# Reading a Two-Helix Binder on a Helical Domain

## The surface under the binder

The target is an HTH cro/C1-type domain-containing protein from Coriobacteriales. The part covered by the binder is mostly helical and mostly greasy. F9, M12, Y17, F20, L21 and L24 line one stretch, L65 and L68 another, and V79 and F83 a third, while V92, L93, L96 and V97 extend the surface along a later helix. Charge sits around these patches: K13 and R64 are positive, D84, D90 and D98 negative.

Every structure and every binding outcome here is computed, not measured.

Target sequence: MTHPASPIFRAMKDSAYTTFLAGLGRRLGAVRRSRGLSQERVAQMLDMDRVSIGYIEQGRRSPRLATLYRLATLYDVRVTDFFDFEETADEVLGRLVDDGPEA

The starting binder, the first baseline, lays two helices across this surface. Helix 1 brings F7, L10, L14, F21, F25 and Y29 to the target, with K17, R28 and K32 pairing with acids. Helix 2 brings small alanines to F9 and the aromatics F57, F60, F64 and F68 to the hydrophobic patches.

Starting binder: DDELEEFKELLDHLRRKFREFERIFNRRYRGKYGKKGAKKRSEAARRAILAAYFAGFAEFQDNFEDDFDDFLAD

Backbone model:
């Protein structure tokens, strides 16, 4: 087992976290588009002035829990629906295995 | 109390999704690297990748717990 404090483990952890955020962001975008809503319109409806929906959907920013619940209400879904994305496993395989130390 | 229960249910759902992720990842990893070769290194790499992924998810869950405390403070 790679030591948790090692630079390699930390790099993998950071990449895994980024991969998870990317999957979540894409799922959020897919749900938003299914409702015919633009990112600007959603931000306006939620009175968000500091966090663009775009950064969240790109996986560049972790959404706050309150934002997720407000989005779920707006999109008429459950918060858990935002975490139904299987591409995260494919992305982890691609980024951490195919592009990582063995690639 | 109701908000706490809903949050606990969300965390339980996320843990179940991680178990499903582990099964899918292991199946796909072994499908790709199940051929002849450095089998011992491939299994060790698989375990290390999963450990790093779980550590990243733990950090994500910690952020949710912090957000939940802030949510209740409002």
């Amino acid at each position: 087992m790679t030591h948790p404090a090692s630079p390699i483990f930390r790099a993998m952890k950071d990449s895994a976290y980024t991969t998870f955020l990317a999957g979540l962001g894409r799922r959020l975008g897919a749900v938003r588009r299914s409702r015919g809503l633009s990112q600007e319109r959603v931000a306006q409806m939620l009175d968000m002035d500091r966090v663009s929906i775009g950064y969240i959907e790109q996986g560049r920013r972790s959404p706050r829990l309150a934002t997720l619940y407000r989005l779920a209400t707006l999109y008429d879904v459950r918060v858990t629906d935002f975490f139904d994305f299987e591409e995260t496993a494919d992305e982890v395989l691609g980024r951490l295995v195919d592009d990582g130390p063995e690639a | 109390d109701d908000e706490l229960e809903e949050f606990k249910e969300l965390l339980d759902h996320l843990r179940r999704k991680f178990r499903e992720f582990e099964r899918i990842f292991n199946r796909r990893y072994r499908g790709k690297y199940g051929k002849k070769g450095a089998k011992k290194r491939s299994e060790a790499a698989r375990r290390a990748i999963l450990a790093a992924y779980f550590a990243g998810f733990a950090e994500f869950q910690d952020n949710f717990e912090d957000d939940f405390d802030d949510f209740l403070a409002d």

## The aromatic contacts of both helices

Next to the baseline, the F60Y/F64Y candidate is predicted to bind the target far worse. In the baseline, the binder's F60 nestles among Y17, F20, L21, L24 and F83, and its F64 lies against L65, L68 and F83. The edited binder yields no pose reliable enough to read. Each edit adds a polar hydroxyl to a ring in greasy surroundings, which may be the cost; the pair cannot be separated.

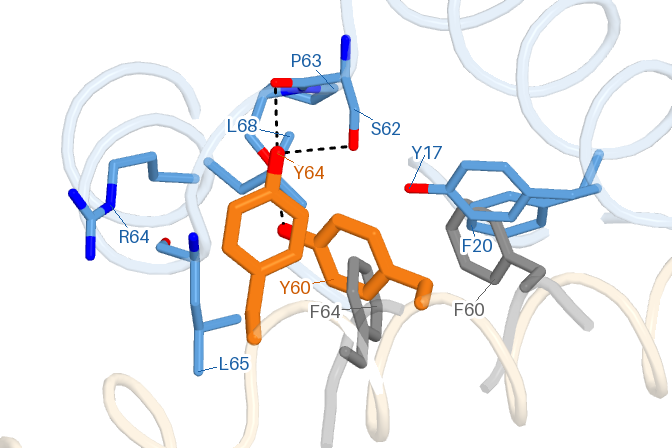
F60Y and F64Y beside target residues Y17, F20, L65 and L68, with the old side chains gray, the new ones orange and the target's residues blue. Each close-up shows one of several predicted models, with close polar atoms joined by dashes; the text follows the consensus of the predictions, so the two can differ.

If R28L/F60D is introduced, the predicted verdict for binding is impairment, plain rather than extreme. The binder's R28 forms a salt bridge with D90, which leucine cannot do, and F60 occupies the hydrophobic pocket just described, where aspartate would place a charge. Both losses are plausible reasons, but the new contacts cannot be modelled with confidence. The baseline stays as it was.

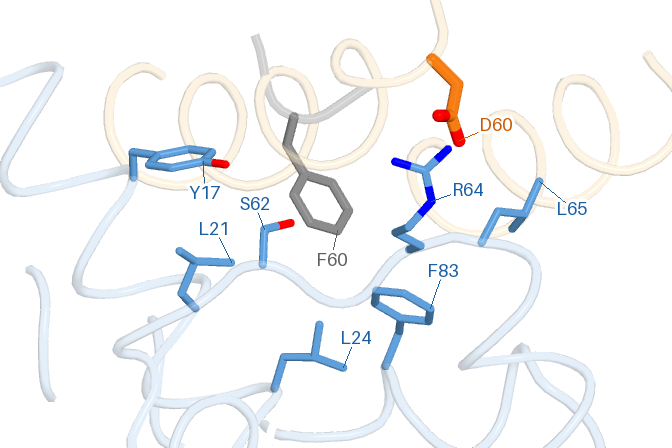
F60D, laid onto the earlier design's pose, near target residues Y17, L21, L24, L65 and F83.

Predicted affinity after Y29V/S42F stands far below that of the baseline. Y29 of the binder rests on L93 and V97; S42 has no lasting contact with the target. Valine is smaller than tyrosine and lacks its ring, so lost hydrophobic contact is a possible reason. The model settles on no dependable arrangement, and the share owed to S42F is unknown.

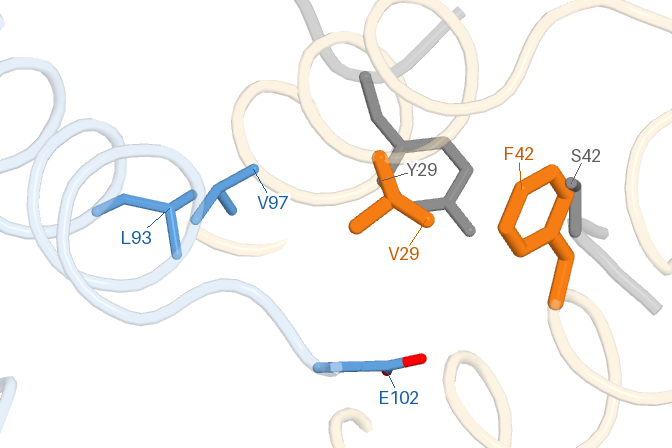
Y29V and S42F near target residues L93, V97 and E102.

In terms of binding the target, F21Y/A51L presumably makes the binder inferior to the baseline, by a plain margin in the computed ranking. The binder's F21 covers T88, A89 and V92, while A51 sits against F9. One edit adds a hydroxyl and the other adds bulk, and either could disturb a close fit. Without a trustworthy new pose, that remains a guess, and neither edit is kept.

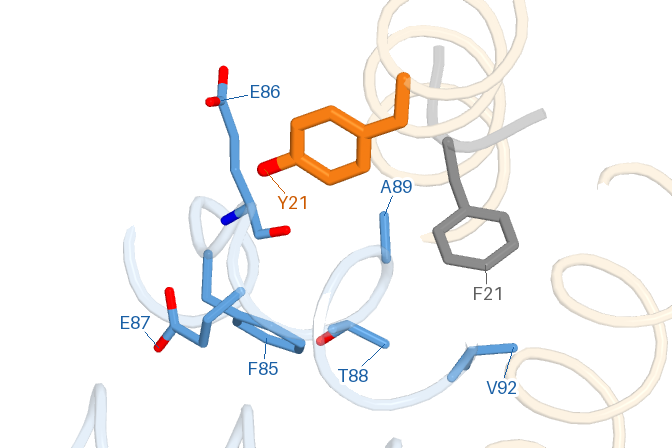
F21Y, laid onto the earlier design's pose, near target residues T88, A89 and V92.

## The small residues of helix 2

Next to the baseline, the A51Y/A52M candidate is expected to bind the target far worse. Both alanines touch F9, and A52 also reaches M12. Tyrosine and methionine are much larger, so crowding where the helix runs close to the target is a reasonable inference. No credible pose emerges to show where the new side chains would go.

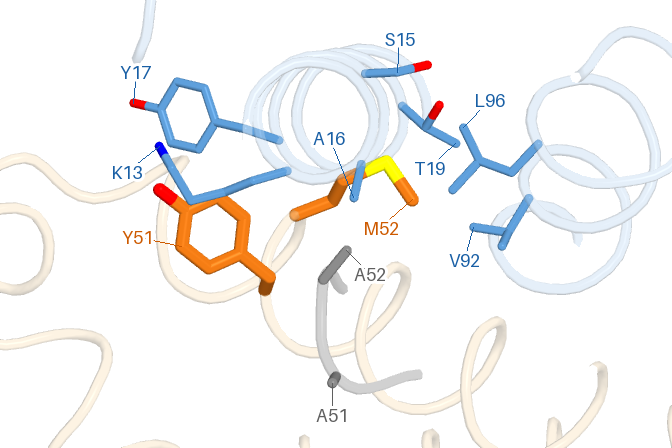
A51Y and A52M, laid onto the earlier design's pose, near target residues K13, A16, Y17 and L96.

If H13L/G56L is introduced, the predicted verdict for binding is severe impairment. H13 of the binder rests on T80, and G56 makes only glancing contact with K13 and Y17 of the target. Leucine removes the polar character of the first position and adds bulk at the second. The contacts do not settle which matters, since the edited complex cannot be placed confidently.

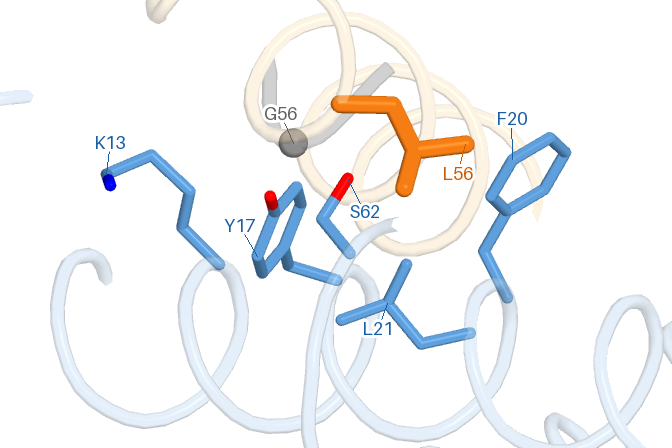
G56L, laid onto the earlier design's pose, near target residues K13, Y17, F20 and L21.

Predicted affinity after A51L/Y53E stands far below that of the baseline. A51 again faces F9, and the binder's Y53 lies over A16, T88 and V92. Glutamate replaces that ring with a negative charge, a poor match for a largely nonpolar site, while leucine enlarges the alanine position. The two effects are entangled, and the modelled pose is too uncertain to divide them.

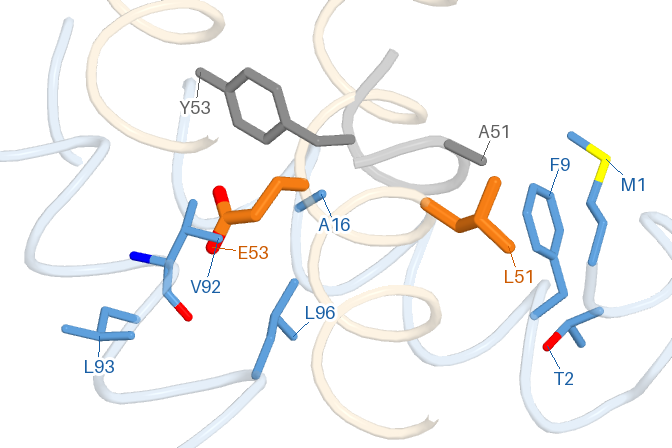
Y53E and A51L, laid onto the earlier design's pose, near target residues F9, A16, V92 and L93.

## The polar rim and its neighbors

In terms of binding the target, E6S/K32R presumably makes the binder superior to the baseline, a plain gain in the computed ranking. E6 has little to do with Y69 before the change; S6 hydrogen-bonds to it and lies against it. R32 keeps the salt bridge that K32 makes with D98. Elsewhere, R28 gains L93, E59 gains Y17 and R41 hydrogen-bonds to the backbone of P101, while Y29 gives up L93. The new contact at Y69 may help, but the edits are not tested apart. Both are carried forward in the new baseline.

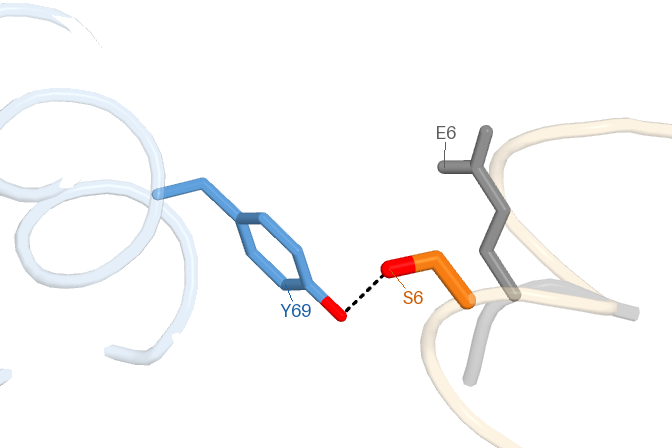
E6S beside target residue Y69.

Next to the baseline, the F25A/F64I candidate is predicted to bind the target worse. F25 of the binder covers L93 and V97; A25 keeps only L93. F64 touches L65, L68 and F83; I64 keeps only L65. Two smaller side chains leaving hydrophobic surface uncovered is the likely reason. Y53 also loses F20, and R41 its hydrogen bond to the P101 backbone. The baseline is unchanged.

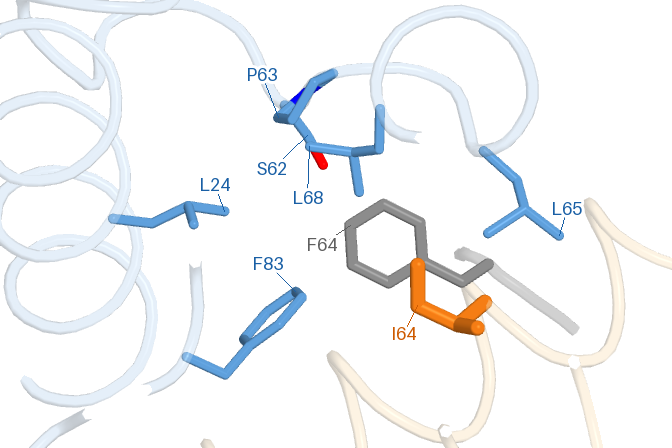
F64I near target residues L24, L65, L68 and F83.

If H13K/D67Q is introduced, the predicted verdict for binding is improvement, of plain size. K13 of the binder keeps the contacts of H13 with T80 and F83 and adds a salt bridge to D84. Q67 preserves what D67 does: contact with R64 and L65, and a hydrogen bond to the backbone of L65. Nearby, K17 gains F20 and hydrogen bonds to the backbones of F83 and F85, though Y53 loses F20 and F64 loses F83. A positive charge facing D84 is a sensible explanation, but the pair shares the credit. Both edits join the baseline.

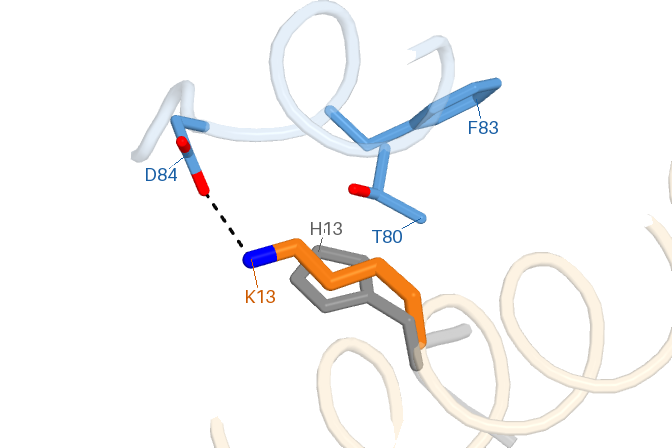
H13K near target residues T80, F83 and D84.

Predicted affinity after D12R/G56M stands above that of the baseline, again by a plain margin. Residue 12 of the binder has no lasting target contact as either aspartate or arginine. At 56, a glycine that hardly meets the target becomes a methionine lying over A16, Y17 and F20. S6 no longer rests against Y69, and F60 lets go of L21 and L24. The added hydrophobic contact probably outweighs these losses, though a part for D12R cannot be excluded. Both edits enter the baseline.

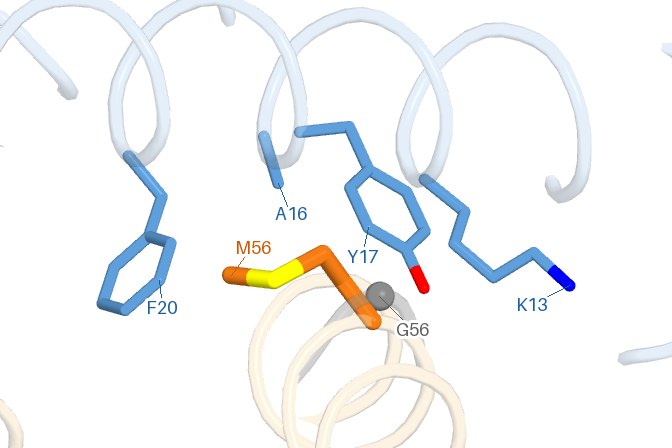
G56M near target residues K13, A16, Y17 and F20.

## The hydrophobic core and the outer positions

In terms of binding the target, R46F/I49L presumably makes the binder far inferior to the baseline, according to the prediction. The binder's R46 has no steady partner on the target, whereas I49 sits on L96 and V97. Leucine is as greasy as isoleucine but shaped differently, and R46F trades a charge for a ring. The contacts do not explain so large a drop, and no secure pose is available to help.

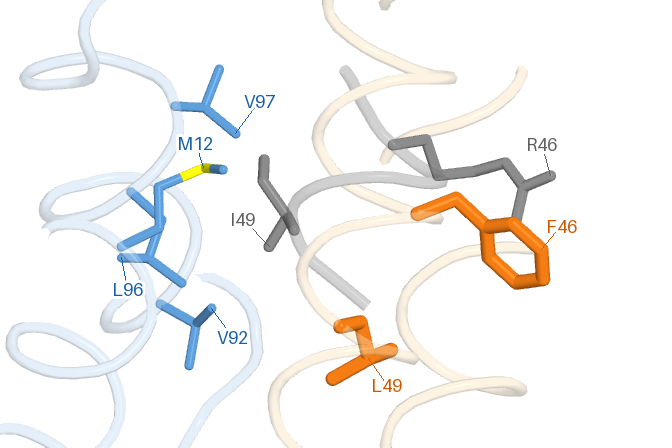
I49L and R46F, laid onto the earlier design's pose, near target residues M12, V92, L96 and V97.

Next to the baseline, the L10Y/F25W candidate is predicted to bind the target far worse. L10 of the binder fills a site formed by V79, T80 and F83, and F25 now touches L93. Both replacements are larger, so a poorer fit is the natural suspicion. The computed structure is too unsure to confirm it or to single out one edit.

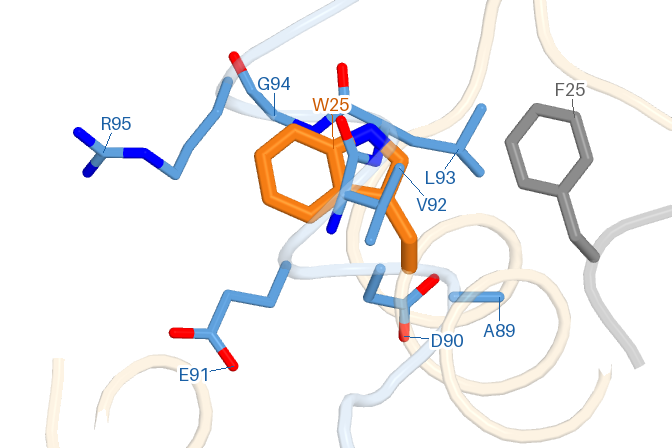
F25W, laid onto the earlier design's pose, near target residues A89, D90, V92 and L93.

If F25L/F60Y is introduced, the predicted verdict for binding is severe impairment. F25 offers its ring to L93, while F60 covers F20 and F83 and hydrogen-bonds to Y17 through its own backbone. Leucine removes one ring and tyrosine puts a hydroxyl on the other. Either could weaken hydrophobic contact, but the edited interface cannot be resolved, and the baseline remains.

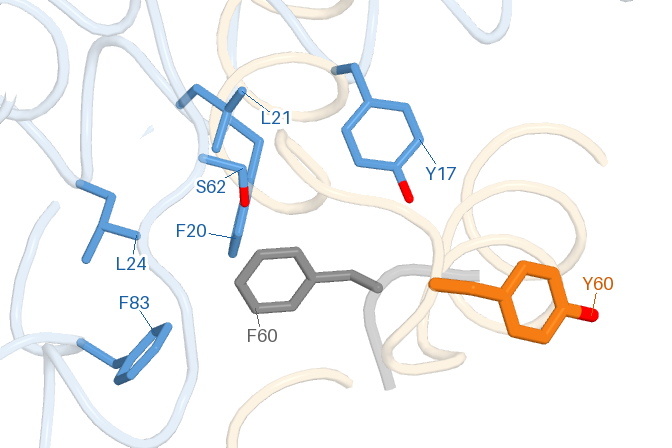
F60Y, laid onto the earlier design's pose, near target residues Y17, F20, L21 and F83.

Predicted affinity after F60V/F64I stands far below that of the baseline. V60 still touches Y17 and F20 but loses F83 and the backbone hydrogen bond to Y17. I64 retains L65 and loses L68. A new salt bridge from the binder's E9 to R78 does not make up the difference, and Y33 drops V97. Less hydrophobic coverage from two smaller side chains is the likeliest reason.

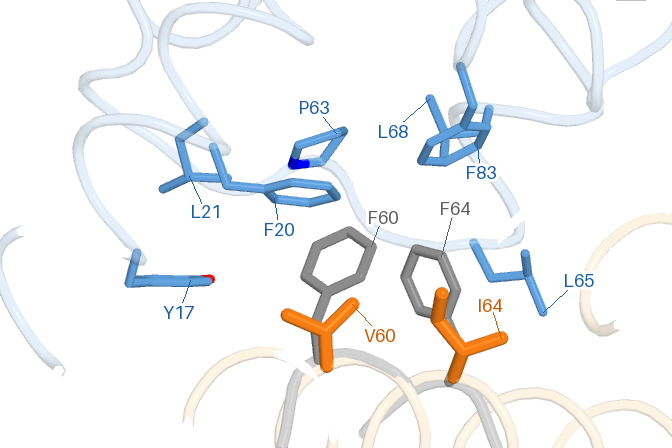
F60V and F64I near target residues Y17, F20, L65, L68 and F83.

In terms of binding the target, K36R/R46F presumably makes the binder far inferior to the baseline, as computed. Neither K36 nor R46 holds a steady contact with the target, and K36R even preserves the charge. The interface therefore offers no explanation, and the model gives no firm pose for the edited binder.

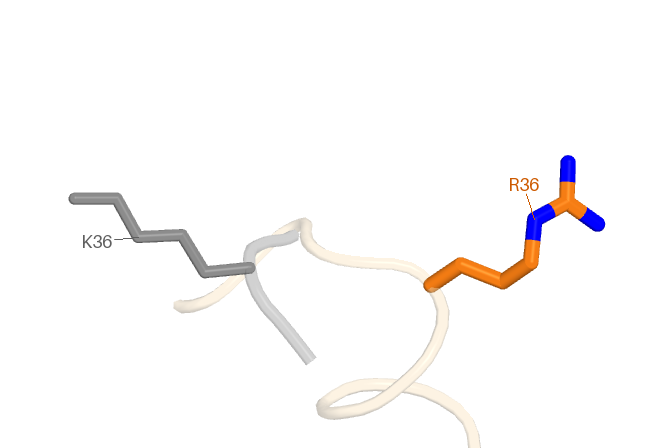
K36R, laid onto the earlier design's pose, with no target residue close enough to be drawn.

Next to the baseline, the K36R/F60Y candidate is expected to bind the target far worse. K36 is again remote from the target, while F60 holds its place by F20 and F83. The hydroxyl added at 60 is the more plausible burden, because it enters a hydrophobic site. Still, K36R is present too, and the new complex lacks a believable pose.

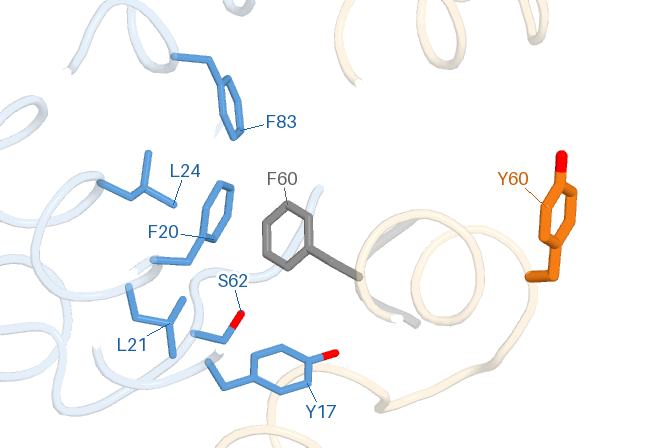
F60Y, laid onto the earlier design's pose, near target residues Y17, F20, L24 and F83.

If A44G/F64Y is introduced, the predicted verdict for binding is severe impairment. Residue 44 lacks a steady contact before and after, but Y64 loses the hold that F64 has on L65 and L68. The whole pose shifts: F7 loses its backbone hydrogen bond to Y69, K17 its hydrogen bond to the F83 backbone, and Y53 its contact with A16. A hydroxyl is poorly suited to the greasy site at 64, yet glycine can also loosen a helix, so the cause stays open.

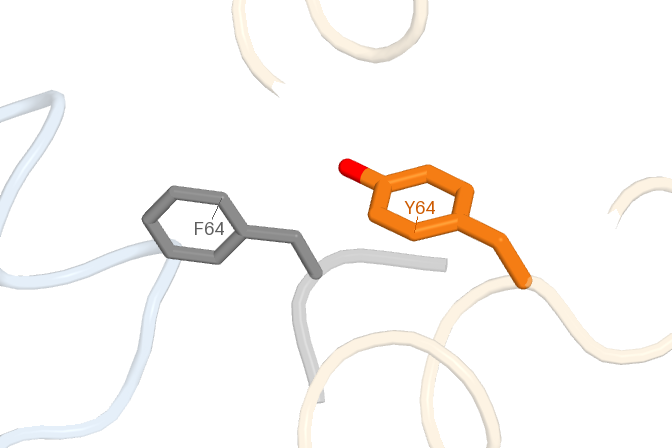
F64Y, with the old binder laid onto the new pose and no target residue close enough to be drawn.

The best design overall is the baseline carrying E6S, K32R, H13K, D67Q, D12R and G56M. It is predicted to bind far better than the starting binder, with a confidently modelled interface.

Final binder: DDELESFKELLRKLRRKFREFERIFNRRYRGRYGKKGAKKRSEAARRAILAAYFAMFAEFQDNFEDQFDDFLAD

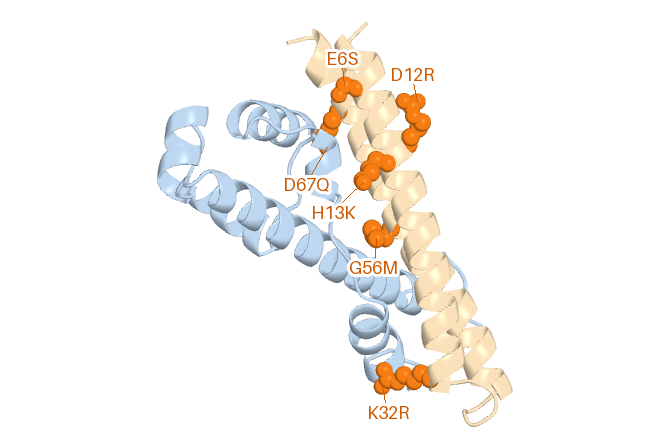
The whole final complex, with the target pale blue, the binder pale orange and the side chains that differ from the start as orange spheres.

## What this target wants from a binder

The predictions favor a hydrophobic center with charges placed at its edge. On helix 2, phenylalanine at 60 and 64 is the safest choice: tyrosine, aspartate and valine at 60, and tyrosine and isoleucine at 64, all appear in candidates that fall behind, though never alone. On helix 1, phenylalanine at 25 likewise outlasts alanine, leucine and tryptophan, each tested with a partner. L10, F21, Y29, I49 and Y53 also make hydrophobic contacts worth keeping, with less evidence about substitutes.

Small residues suit 51 and 52, beside F9, since the larger replacements tried there all accompany losses. Position 56 is subtler: methionine appears in a gain and leucine in a loss, but with different partners and baselines, so size alone is no guide.

Around the edge, the modelled contacts favor positive side chains facing acids: K13 toward D84, K17 toward E87, R28 toward D90 and R32 toward D98. Small, polar S6 suits Y69, and neutral Q67 can serve the L65 backbone beside R64.

The predictions advise against putting charge or added hydroxyls into the greasy sites, trimming their aromatics, or crowding the alanines. They also advise caution at 36, 44 and 46, where edits accompany large losses that direct contacts do not explain.